# Tuning a minibinder against a Sphingomonadales DUF3617 family protein

The target is a DUF3617 family protein from Sphingomonadales.

Target sequence: MRLRFAIPLMLVPFSAEAQPAPDLKALQGFAPGAWQVTAIGGQSSSSQCLQDSAALLMGGRPGAQCSFSIIADSADSGTVTYRCSSGRSGRTSIRRDAKGIFTVDAQGLENGHPFQDRSEWRRSGGC

Starting binder: SEEFFLDFMEFVLSQEDFPDNIDPLEMFRRFLERMRRRGLGGAAEGFDEERAERVYRRAMERMPNINNPLMAAYDFMRALLAA

Folding the sequences together gives this model.
């Protein structure tokens, strides 16, 4: 018997239905936890618990079965497009301003309706 | 068709010069050419580029969103499909 890797069965690094977020260089150093979200040019602020960086790439919008394409990938910034089975199509640009601080520019359509916002995401701790 | 509208908007969002290029008519010309290259010219045959230009000029004279690339593309395509 020469199978020392039983596959690895489930070692294939793929999502069942949805792709994981692309590995943008600017997202290196992302950490799960509590993030404060402040609208740039607005007055609102809120908090979200994030488990992974895909949430930033969707501008904090929930989504399932989303696929991403990289438009730009630099050390401190990146841009992706994505489409979700829910009928959202988006383009998100991120910039890492410091460790645990991102500026997120999100725009696109959800069910034929445009959305457009810009926000600062700042990690504040654990959930 | 709503599918055509959404396909155009997704195409615009994927362009490398978005959002720096605010010309929805140029984006539409690119979109039609891509459809022709992919053998989807049948879906594109209902769109006369001269009519699209007239719709664009008329719409842009009235639109407050002329400097917002996302909304300019959105308003243009909604106007074109309504015509």
């Amino acid at each position: 018997m020469r199978l020392r890797f039983a596959i690895p069965l489930m070692l294939v690094p793929f999502s069942a239905e949805a792709q994981p977020a692309p590995d943008l260089k600017a997202l290196q150093g992302f950490a799960p936890g509590a993030w404060q979200v402040t609208a740039i040019g607005g007055q609102s602020s809120s908090s979200q618990c994030l488990q992974d960086s895909a949430a930033l790439l969707m501008g904090g919008r929930p989504g399932a079965q989303c696929s991403f394409s990289i438009i730009a990938d630099s050390a401190d910034s990146g841009t992706v497009t994505y489409r979700c089975s829910s009928g959202r199509s988006g383009r998100t640009s991120i910039r890492r301003d410091a460790k645990g601080i991102f500026t997120v520019d999100a725009q696109g359509l959800e069910n034929g309706h445009p959305f457009q916002d810009r926000s600062e995401w700042r990690r504040s701790g654990g959930c | 068709s709503e599918e055509f509208f959404l396909d155009f908007m997704e195409f615009v969002l994927s362009q490398e010069d978005f959002p720096d290029n605010i010309d929805p008519l140029e984006m539409f010309r690119r979109f039609l050419e891509r459809m022709r290259r992919r053998g989807l010219g049948g879906a594109a045959e209902g769109f006369d580029e001269e009519r699209a230009e007239r719709v664009y000029r008329r719409a842009m004279e009235r639109m407050p969103n002329i400097n917002n690339p996302l909304m300019a593309a959105y308003d243009f395509m909604r106007a074109l499909l309504a015509a």

All structures and outcomes here are computed, and none has been confirmed by experiment.

## Round 1

The binder takes Phe5 to Leu, Glu10 to Gln, Gln15 to Tyr and Phe18 to Met. Phe5 rests on target Leu109, Glu10 pairs with target Arg83 and Ser89, and the backbones of Gln15 and Phe18 hydrogen-bond to target Arg91. Phe18 also meets target Gln107.

Together they hurt predicted binding, so the start remains the working design. Gln10 trades a salt bridge for hydrogen bonding, Leu5 leaves Leu109, and Met18 keeps only its packing on Arg91. Any of these could contribute.

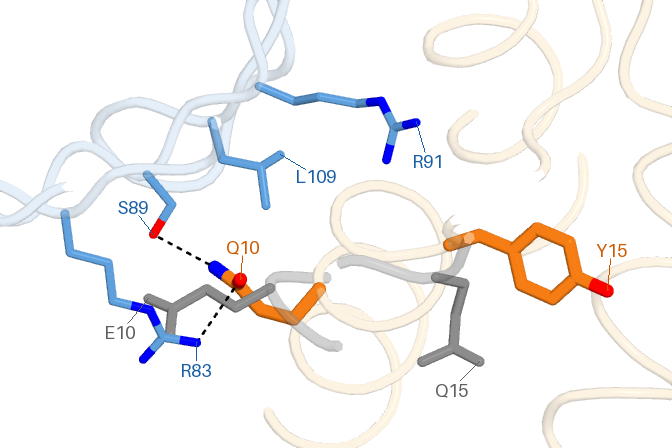
Glu10 to Gln and Gln15 to Tyr near target Arg83, Ser89 and Arg91, with old side chains gray, new ones orange and the target blue. The close-ups each come from a single predicted structure, whose polar contacts are dashed; some don't hold up in repeat predictions, and the text doesn't count them.

## Round 2

Next come Phe5 to Tyr, Leu13 to Ile and Gln15 to Met. Phe5 touches target Leu109, while Leu13 lies against target Arg91 and, like Gln15, bonds to it through the backbone.

The prediction is a setback, and nothing is kept. Tyr5 exchanges Leu109 for a hydrogen bond to the target's Gly112 backbone. Ile13 packs on target Gly108 and Leu109 instead of Arg91, so its branching may fit the strands differently.

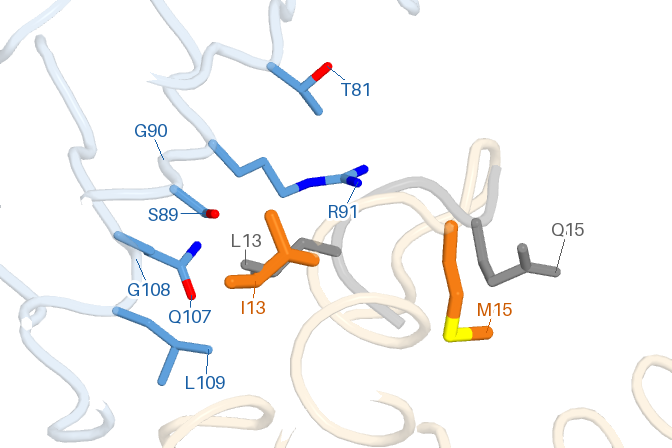
Leu13 to Ile and Gln15 to Met, with target Ser89, Arg91, Gly108 and Leu109.

## Round 3

This round combines Glu10 to Asp, Leu13 to Tyr and Glu16 to Pro. Glu10 and Leu13, in the first helix, engage target Arg83 and Arg91 respectively; Glu16 only grazes Arg91.

This binder is predicted to grip the target far worse and is dropped. No reliable complex emerges, so there are no new contacts to read. Tyrosine may be too bulky at position 13.

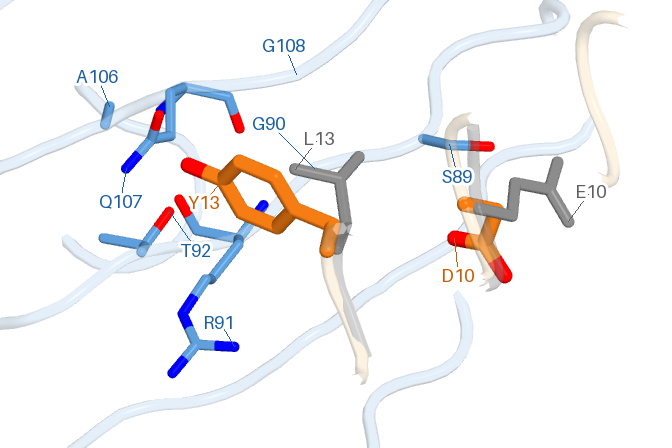
Leu13 to Tyr and Glu10 to Asp, overlaid on the earlier pose beside target Ser89, Gly90 and Arg91.

## Round 4

The substitutions are Glu53 to Ala, Val55 to Thr, Leu70 to Phe and Phe76 to Tyr. Only Leu70, in the fifth helix, steadily touches the target, at Gln116.

This variant is a drop, with much weaker predicted binding. The model cannot place it with confidence. Crowding by Phe70 is plausible, though the other substitutions could disturb the binder's own fold.

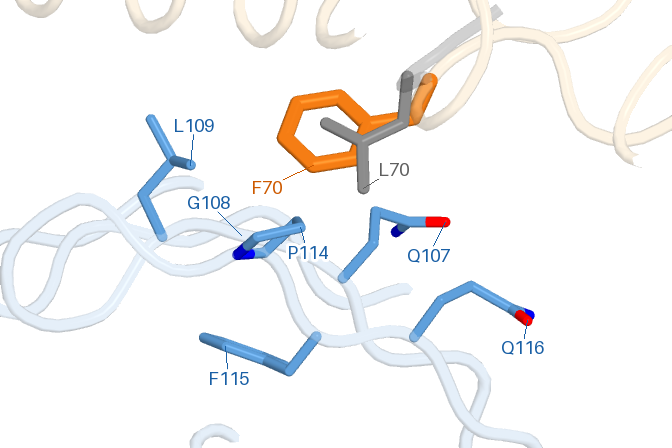
Leu70 to Phe, with target Gln107, Pro114 and Gln116.

## Round 5

Here we have Glu10 to Arg and Met71 to Tyr. Glu10 forms a salt bridge with target Arg83 and a hydrogen bond with target Ser89. Met71 sits on target Pro114.

The variant wins on predicted affinity and becomes the working design. Tyr71 covers target Pro114 and Phe115 and hydrogen-bonds to the Pro114 backbone, while binder Arg78 reaches the target's Gly112 backbone. Arg10 keeps the Ser89 bond but puts a positive charge beside Arg83. Since aromatic rings pack well on proline, Tyr71 is the likelier source of the gain, though it isn't tested alone.

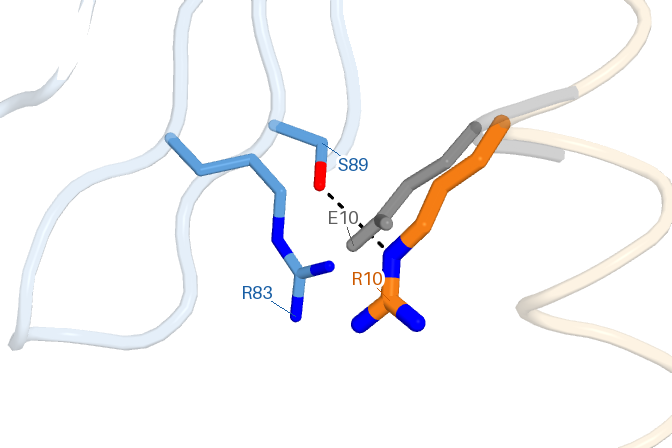
Glu10 to Arg beside target Arg83 and Ser89.

## Round 6

The changes are Phe5 to Val, Glu16 to Pro and Tyr71 to Phe. Phe5 contacts target Leu109, Glu16 brushes target Ile71 and Arg91, and Tyr71 both packs on and bonds to target Pro114.

Modelled binding suffers, so the working design stands. Phe71 keeps the ring packing but has no hydroxyl, and the Pro114 hydrogen bond disappears, as does binder Arg78's bond to target Gly112. Val5 also seems too short to reach Leu109.

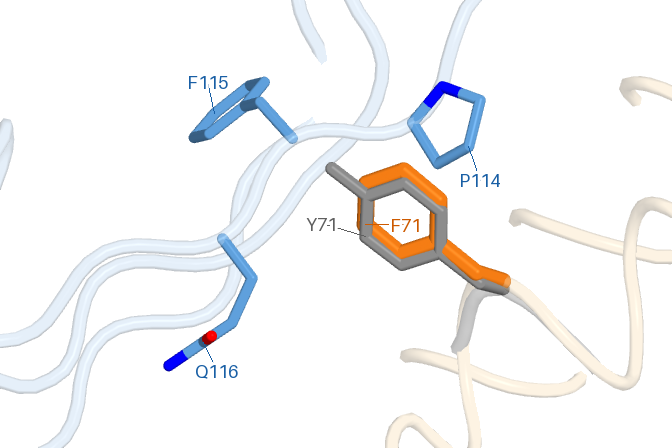
Tyr71 to Phe against target Pro114, Phe115 and Gln116.

## Round 7

This set is Arg10 to Glu, Pro19 to Leu, Leu70 to Phe and Tyr71 to Met. Arg10 adjoins target Arg83, Pro19 skims target Gln107, and Leu70 and Tyr71 share target Pro114.

The result is a large predicted setback, and the set is discarded. Glu10 restores the salt bridge and Phe70 spreads onto target Gln107 and Leu109, but Met71 loses target Phe115 and the backbone bond. Added contacts need not mean a better fit.

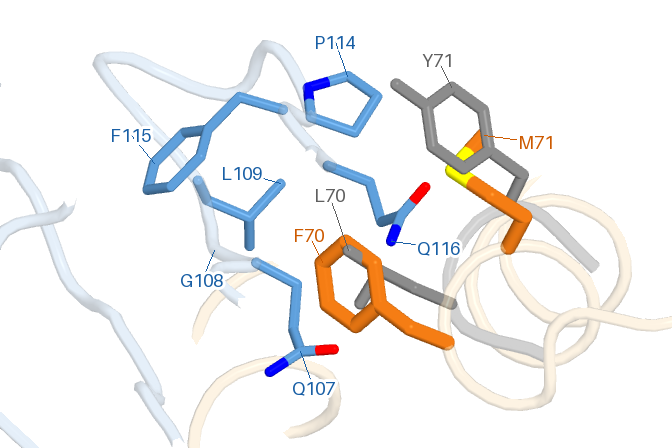
Leu70 to Phe and Tyr71 to Met, with target Gln107, Leu109, Pro114 and Phe115.

## Round 8

Now come Pro19 to Glu, Arg34 to Glu, Arg38 to Gln and Met60 to Arg. Pro19, in a loop, just reaches target Gln107; the others have no lasting target contact.

This binder is expected to grip better, and all four substitutions carry forward. Glu19 forms a salt bridge with target Arg91, the most direct explanation, although the distant changes may contribute. Binder Tyr71 loses its Pro114 hydrogen bond but gains packing on target Gln116, suggesting that bond is dispensable.

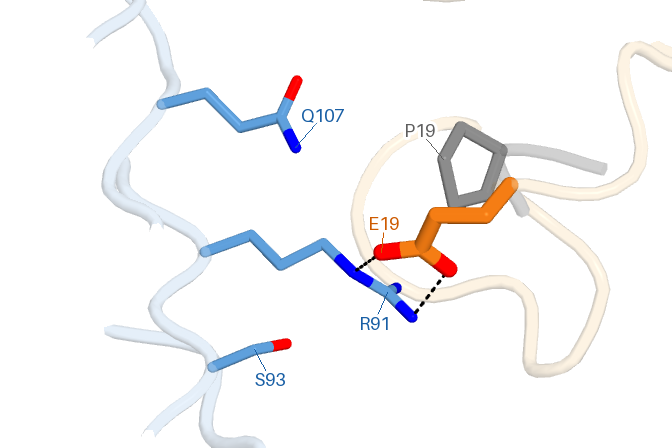
Pro19 to Glu near target Arg91, Ser93 and Gln107, with the old binder overlaid on the new pose.

## Round 9

The first helix takes Phe5 to Leu, Leu6 to Glu and Arg10 to Ala. Phe5 lies on target Leu109, Leu6 has no steady partner, and Arg10 presses against the like-charged target Arg83.

The variant is a keeper, with stronger predicted binding, and becomes the working design. The pose shifts: Leu5 holds Leu109, Glu6 packs on target Gly87 and Leu109, and binder Asp7 now pairs with Arg83. Ala10 probably helps by removing repulsion and making room. Leu5 was also in round 1's losing set, so context seems to matter.

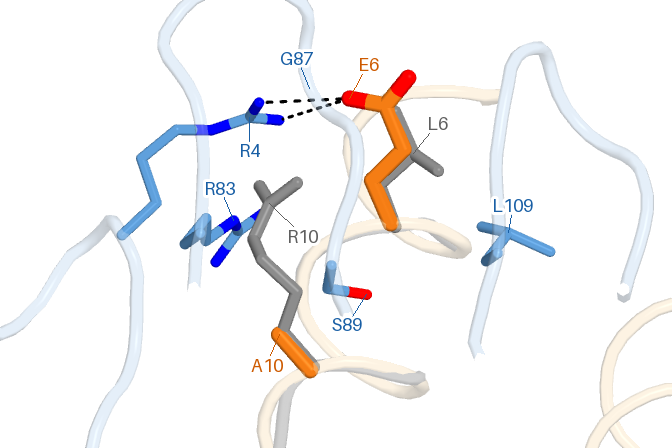
Arg10 to Ala and Leu6 to Glu near target Arg83, Gly87 and Leu109, with the old binder overlaid on the new pose.

## Round 10

The substitutions are Ala10 to Val, Phe11 to Lys, Glu34 to Lys and Leu40 to Met. Only Ala10 has a steady target partner, Arg83.

The variant loses heavily on predicted affinity and is set aside, with no trustworthy pose to inspect. Valine is a poorer helix former than alanine, and Lys11 might disrupt the binder's hydrophobic packing, but both are guesses.

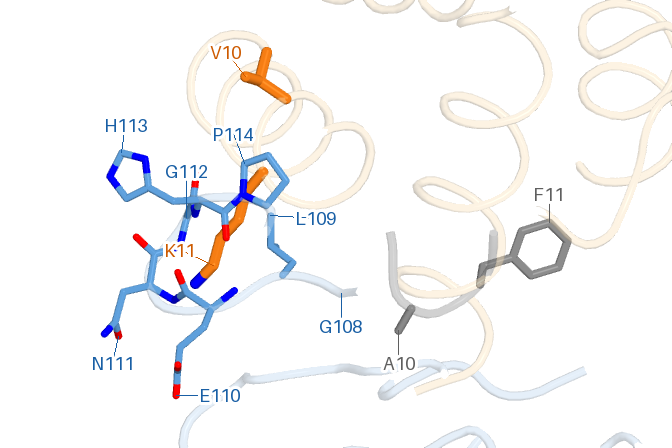
Ala10 to Val and Phe11 to Lys, overlaid on the earlier pose, with target Gly108 through Pro114.

## Round 11

This round pairs Asp7 to Ser with Leu40 to Ala. Asp7 makes the salt bridge to target Arg83, while Leu40 has no regular target contact.

The pair neither helps nor hurts predicted binding, so the working design stays. Ser7 hardly reaches Arg83, which suggests the salt bridge contributes little.

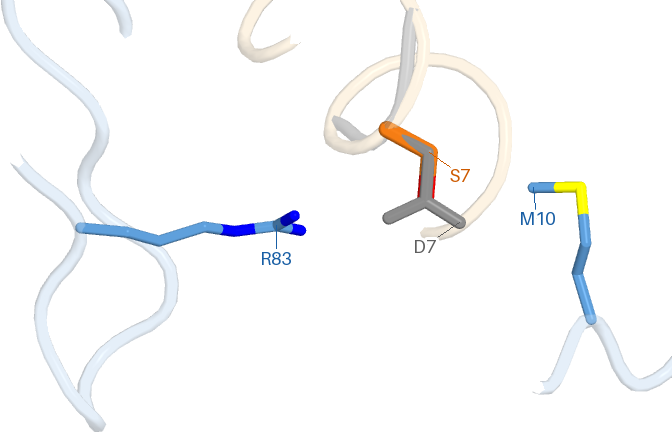
Asp7 to Ser near target Arg83, with the old binder overlaid on the new pose.

## Round 12

Next are Leu13 to Tyr and Leu70 to Phe. Leu13 lies across target Ser89, Gly90, Arg91 and Gly108, and Leu70 across target Gly108, Pro114 and Gln116.

This is a major predicted setback and is not kept. Both rings find extra partners, Tyr13 at target Thr81 and Leu109 and Phe70 at target Gln107 and Phe115. However, the pose moves and binder Ala10 leaves target Arg83. Glycines let a helix approach closely, and larger side chains may spoil that fit.

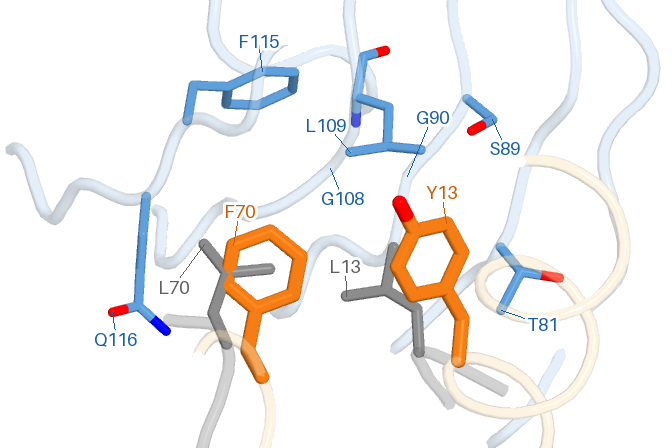
Leu13 to Tyr and Leu70 to Phe, with target Thr81, Gly90, Gly108 and Phe115.

## Round 13

The binder takes Glu3 to Gln, Glu6 to Arg, Ser14 to Ala and Met35 to Leu. Glu6 packs on target Gly87 and Leu109; the rest touch the target faintly at most.

The predicted grip is about the same, and the working design is unchanged. In a shifted pose, Arg6 keeps Gly87, loses Leu109 and approaches target Arg83. The contacts don't explain why that like charge is tolerated.

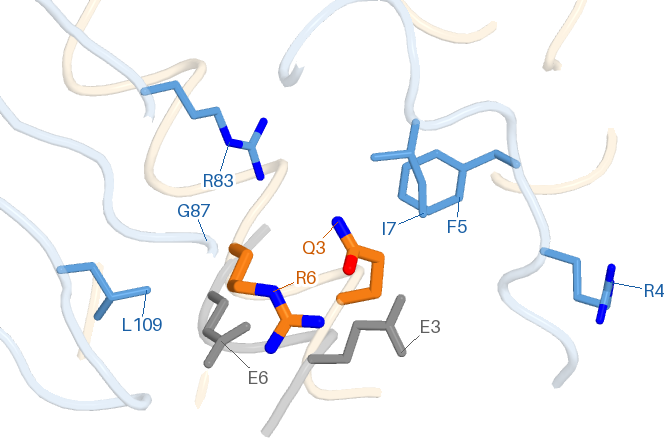
Glu6 to Arg and Glu3 to Gln near target Arg83, Gly87 and Leu109.

## Round 14

Here we have Met35 to Leu and Leu40 to Gln, in the second and third helices. Neither old residue steadily contacts the target.

The prediction shows no gain and no loss, so neither is adopted. The pose shifts, but both positions remain off the interface, which probably explains their tolerance.

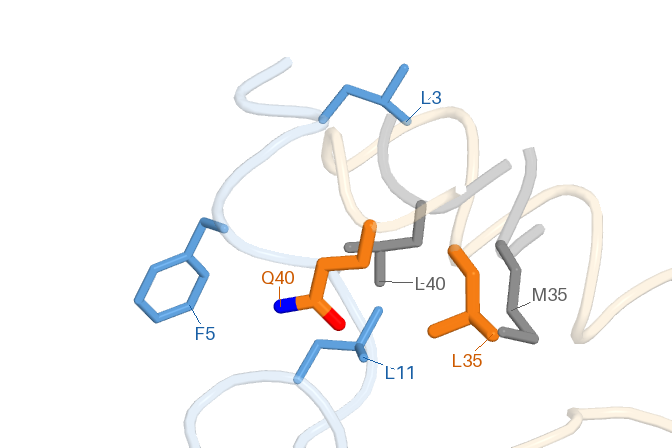
Leu40 to Gln and Met35 to Leu, with target Leu3, Phe5 and Leu11.

## Round 15

This set is Phe18 to Tyr, Leu70 to Ile, Tyr71 to Ala and Tyr74 to His. Phe18 packs on target Arg91 and Gln107. The other three surround target Pro114, with Tyr74 also reaching target Leu109 and Gly112.

The variant loses badly on predicted affinity and is dropped. No convincing complex is found. Shrinking both tyrosines likely strips much of the cover from Pro114, though no single substitution can be blamed.

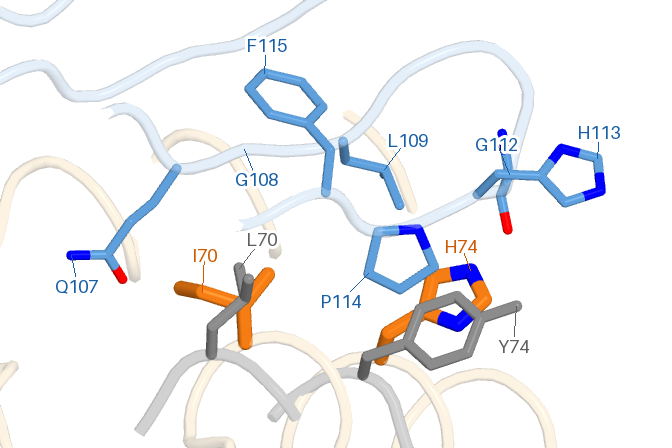
Leu70 to Ile and Tyr74 to His, with target Leu109, Gly112 and Pro114.

## Round 16

The changes are Glu6 to Tyr, Glu16 to Val, Met35 to Ser and Leu70 to Thr. Glu6 meets target Gly87 and Leu109, Glu16 grazes target Arg91, Met35 has no target partner, and Leu70 covers target Gly108, Pro114 and Gln116.

They hurt predicted binding severely and are discarded. Thr70 hydrogen-bonds to target Gln107 and Gln116 but gives up Pro114. As the pose shifts, binder Leu5 leaves Leu109, and binder Asp7 and Ala10 leave target Arg83. The new polar bonds apparently cannot replace that fit.

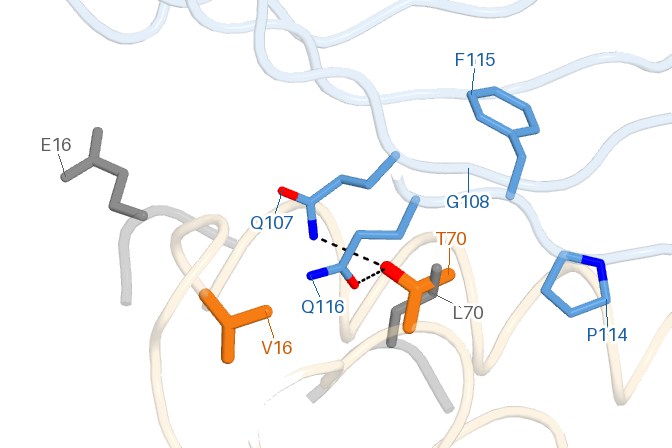
Leu70 to Thr and Glu16 to Val, with target Gln107, Pro114 and Gln116.

## Round 17

Now come Met9 to Ile, Val55 to Ala and Ile66 to Val. Only Met9 rests on the target, at Leu109.

The predicted change is neutral, and the working design holds. Ile9 still packs on Leu109, so either hydrophobic side chain seems adequate. Binder Leu70 and Tyr71 lose target Gln116 without evident cost.

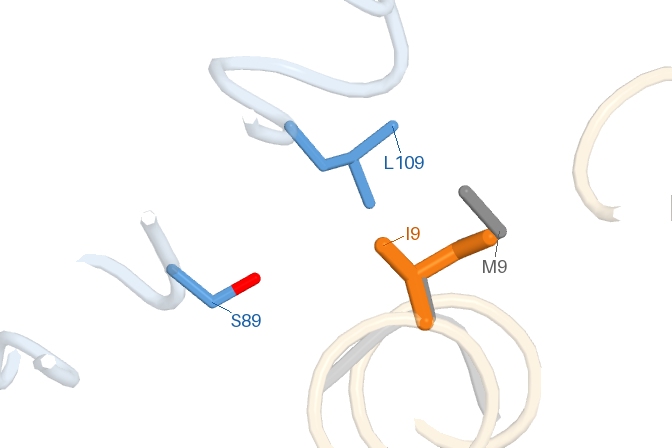
Met9 to Ile beside target Ser89 and Leu109.

## Round 18

This round combines Met9 to Ile, Met35 to Leu and Ala43 to Arg. Met9 touches target Leu109, and the others have no steady target contact.

This binder is predicted to grip about equally well and is not adopted. Ile9 again holds Leu109 despite a shifted pose, supporting the idea that the two residues are interchangeable here.

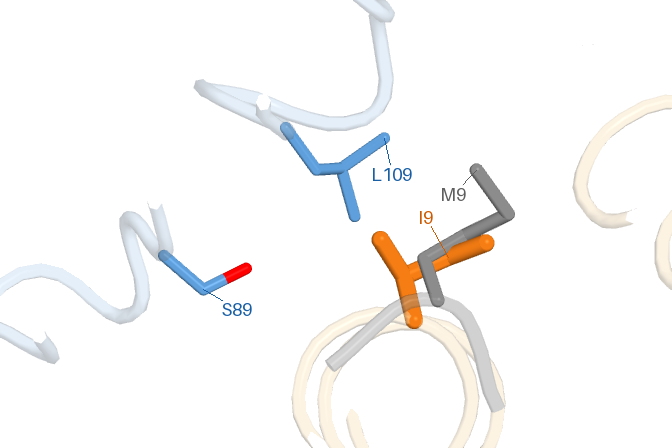
Met9 to Ile, with target Leu109 and Ser89.

## The best design and what the predictions favor

The best design comes from round 9, incorporates rounds 5 and 8, and is predicted to bind far better than the start.

Final sequence: SEEFLEDFMAFVLSQEDFEDNIDPLEMFRRFLEEMRRQGLGGAAEGFDEERAERVYRRARERMPNINNPLYAAYDFMRALLAA

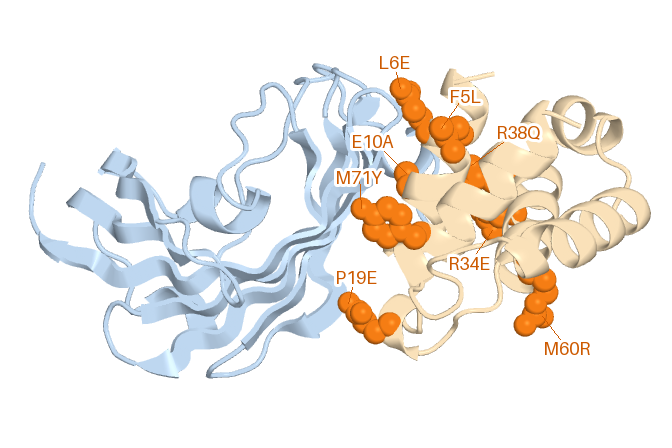
The final complex, with the target pale blue, the binder pale orange and side chains that differ from the start as orange spheres.

The predictions favor close hydrophobic packing on the target's strands. Binder positions 5 and 9 cover target Leu109, with leucine at 5 and methionine or isoleucine at 9. Leu13 and Leu70 fit around target Gly108, and every variant replacing either fares worse, though always alongside other substitutions. Tyr71 and Tyr74 cover target Pro114, while Tyr74 and Arg78 hydrogen-bond to the target's Gly112 backbone.

At target Arg91, the models favor binder Phe18 for packing, Glu19 for a salt bridge, and backbone bonds from positions 13 and 15. Target Arg83 is less demanding about charge: the best design has a small alanine at binder position 10, and Asp7 appears optional.

Avoid aromatic or beta-branched residues at binder positions 13 and 70, and avoid shrinking the tyrosines or trading their packing for polar contacts.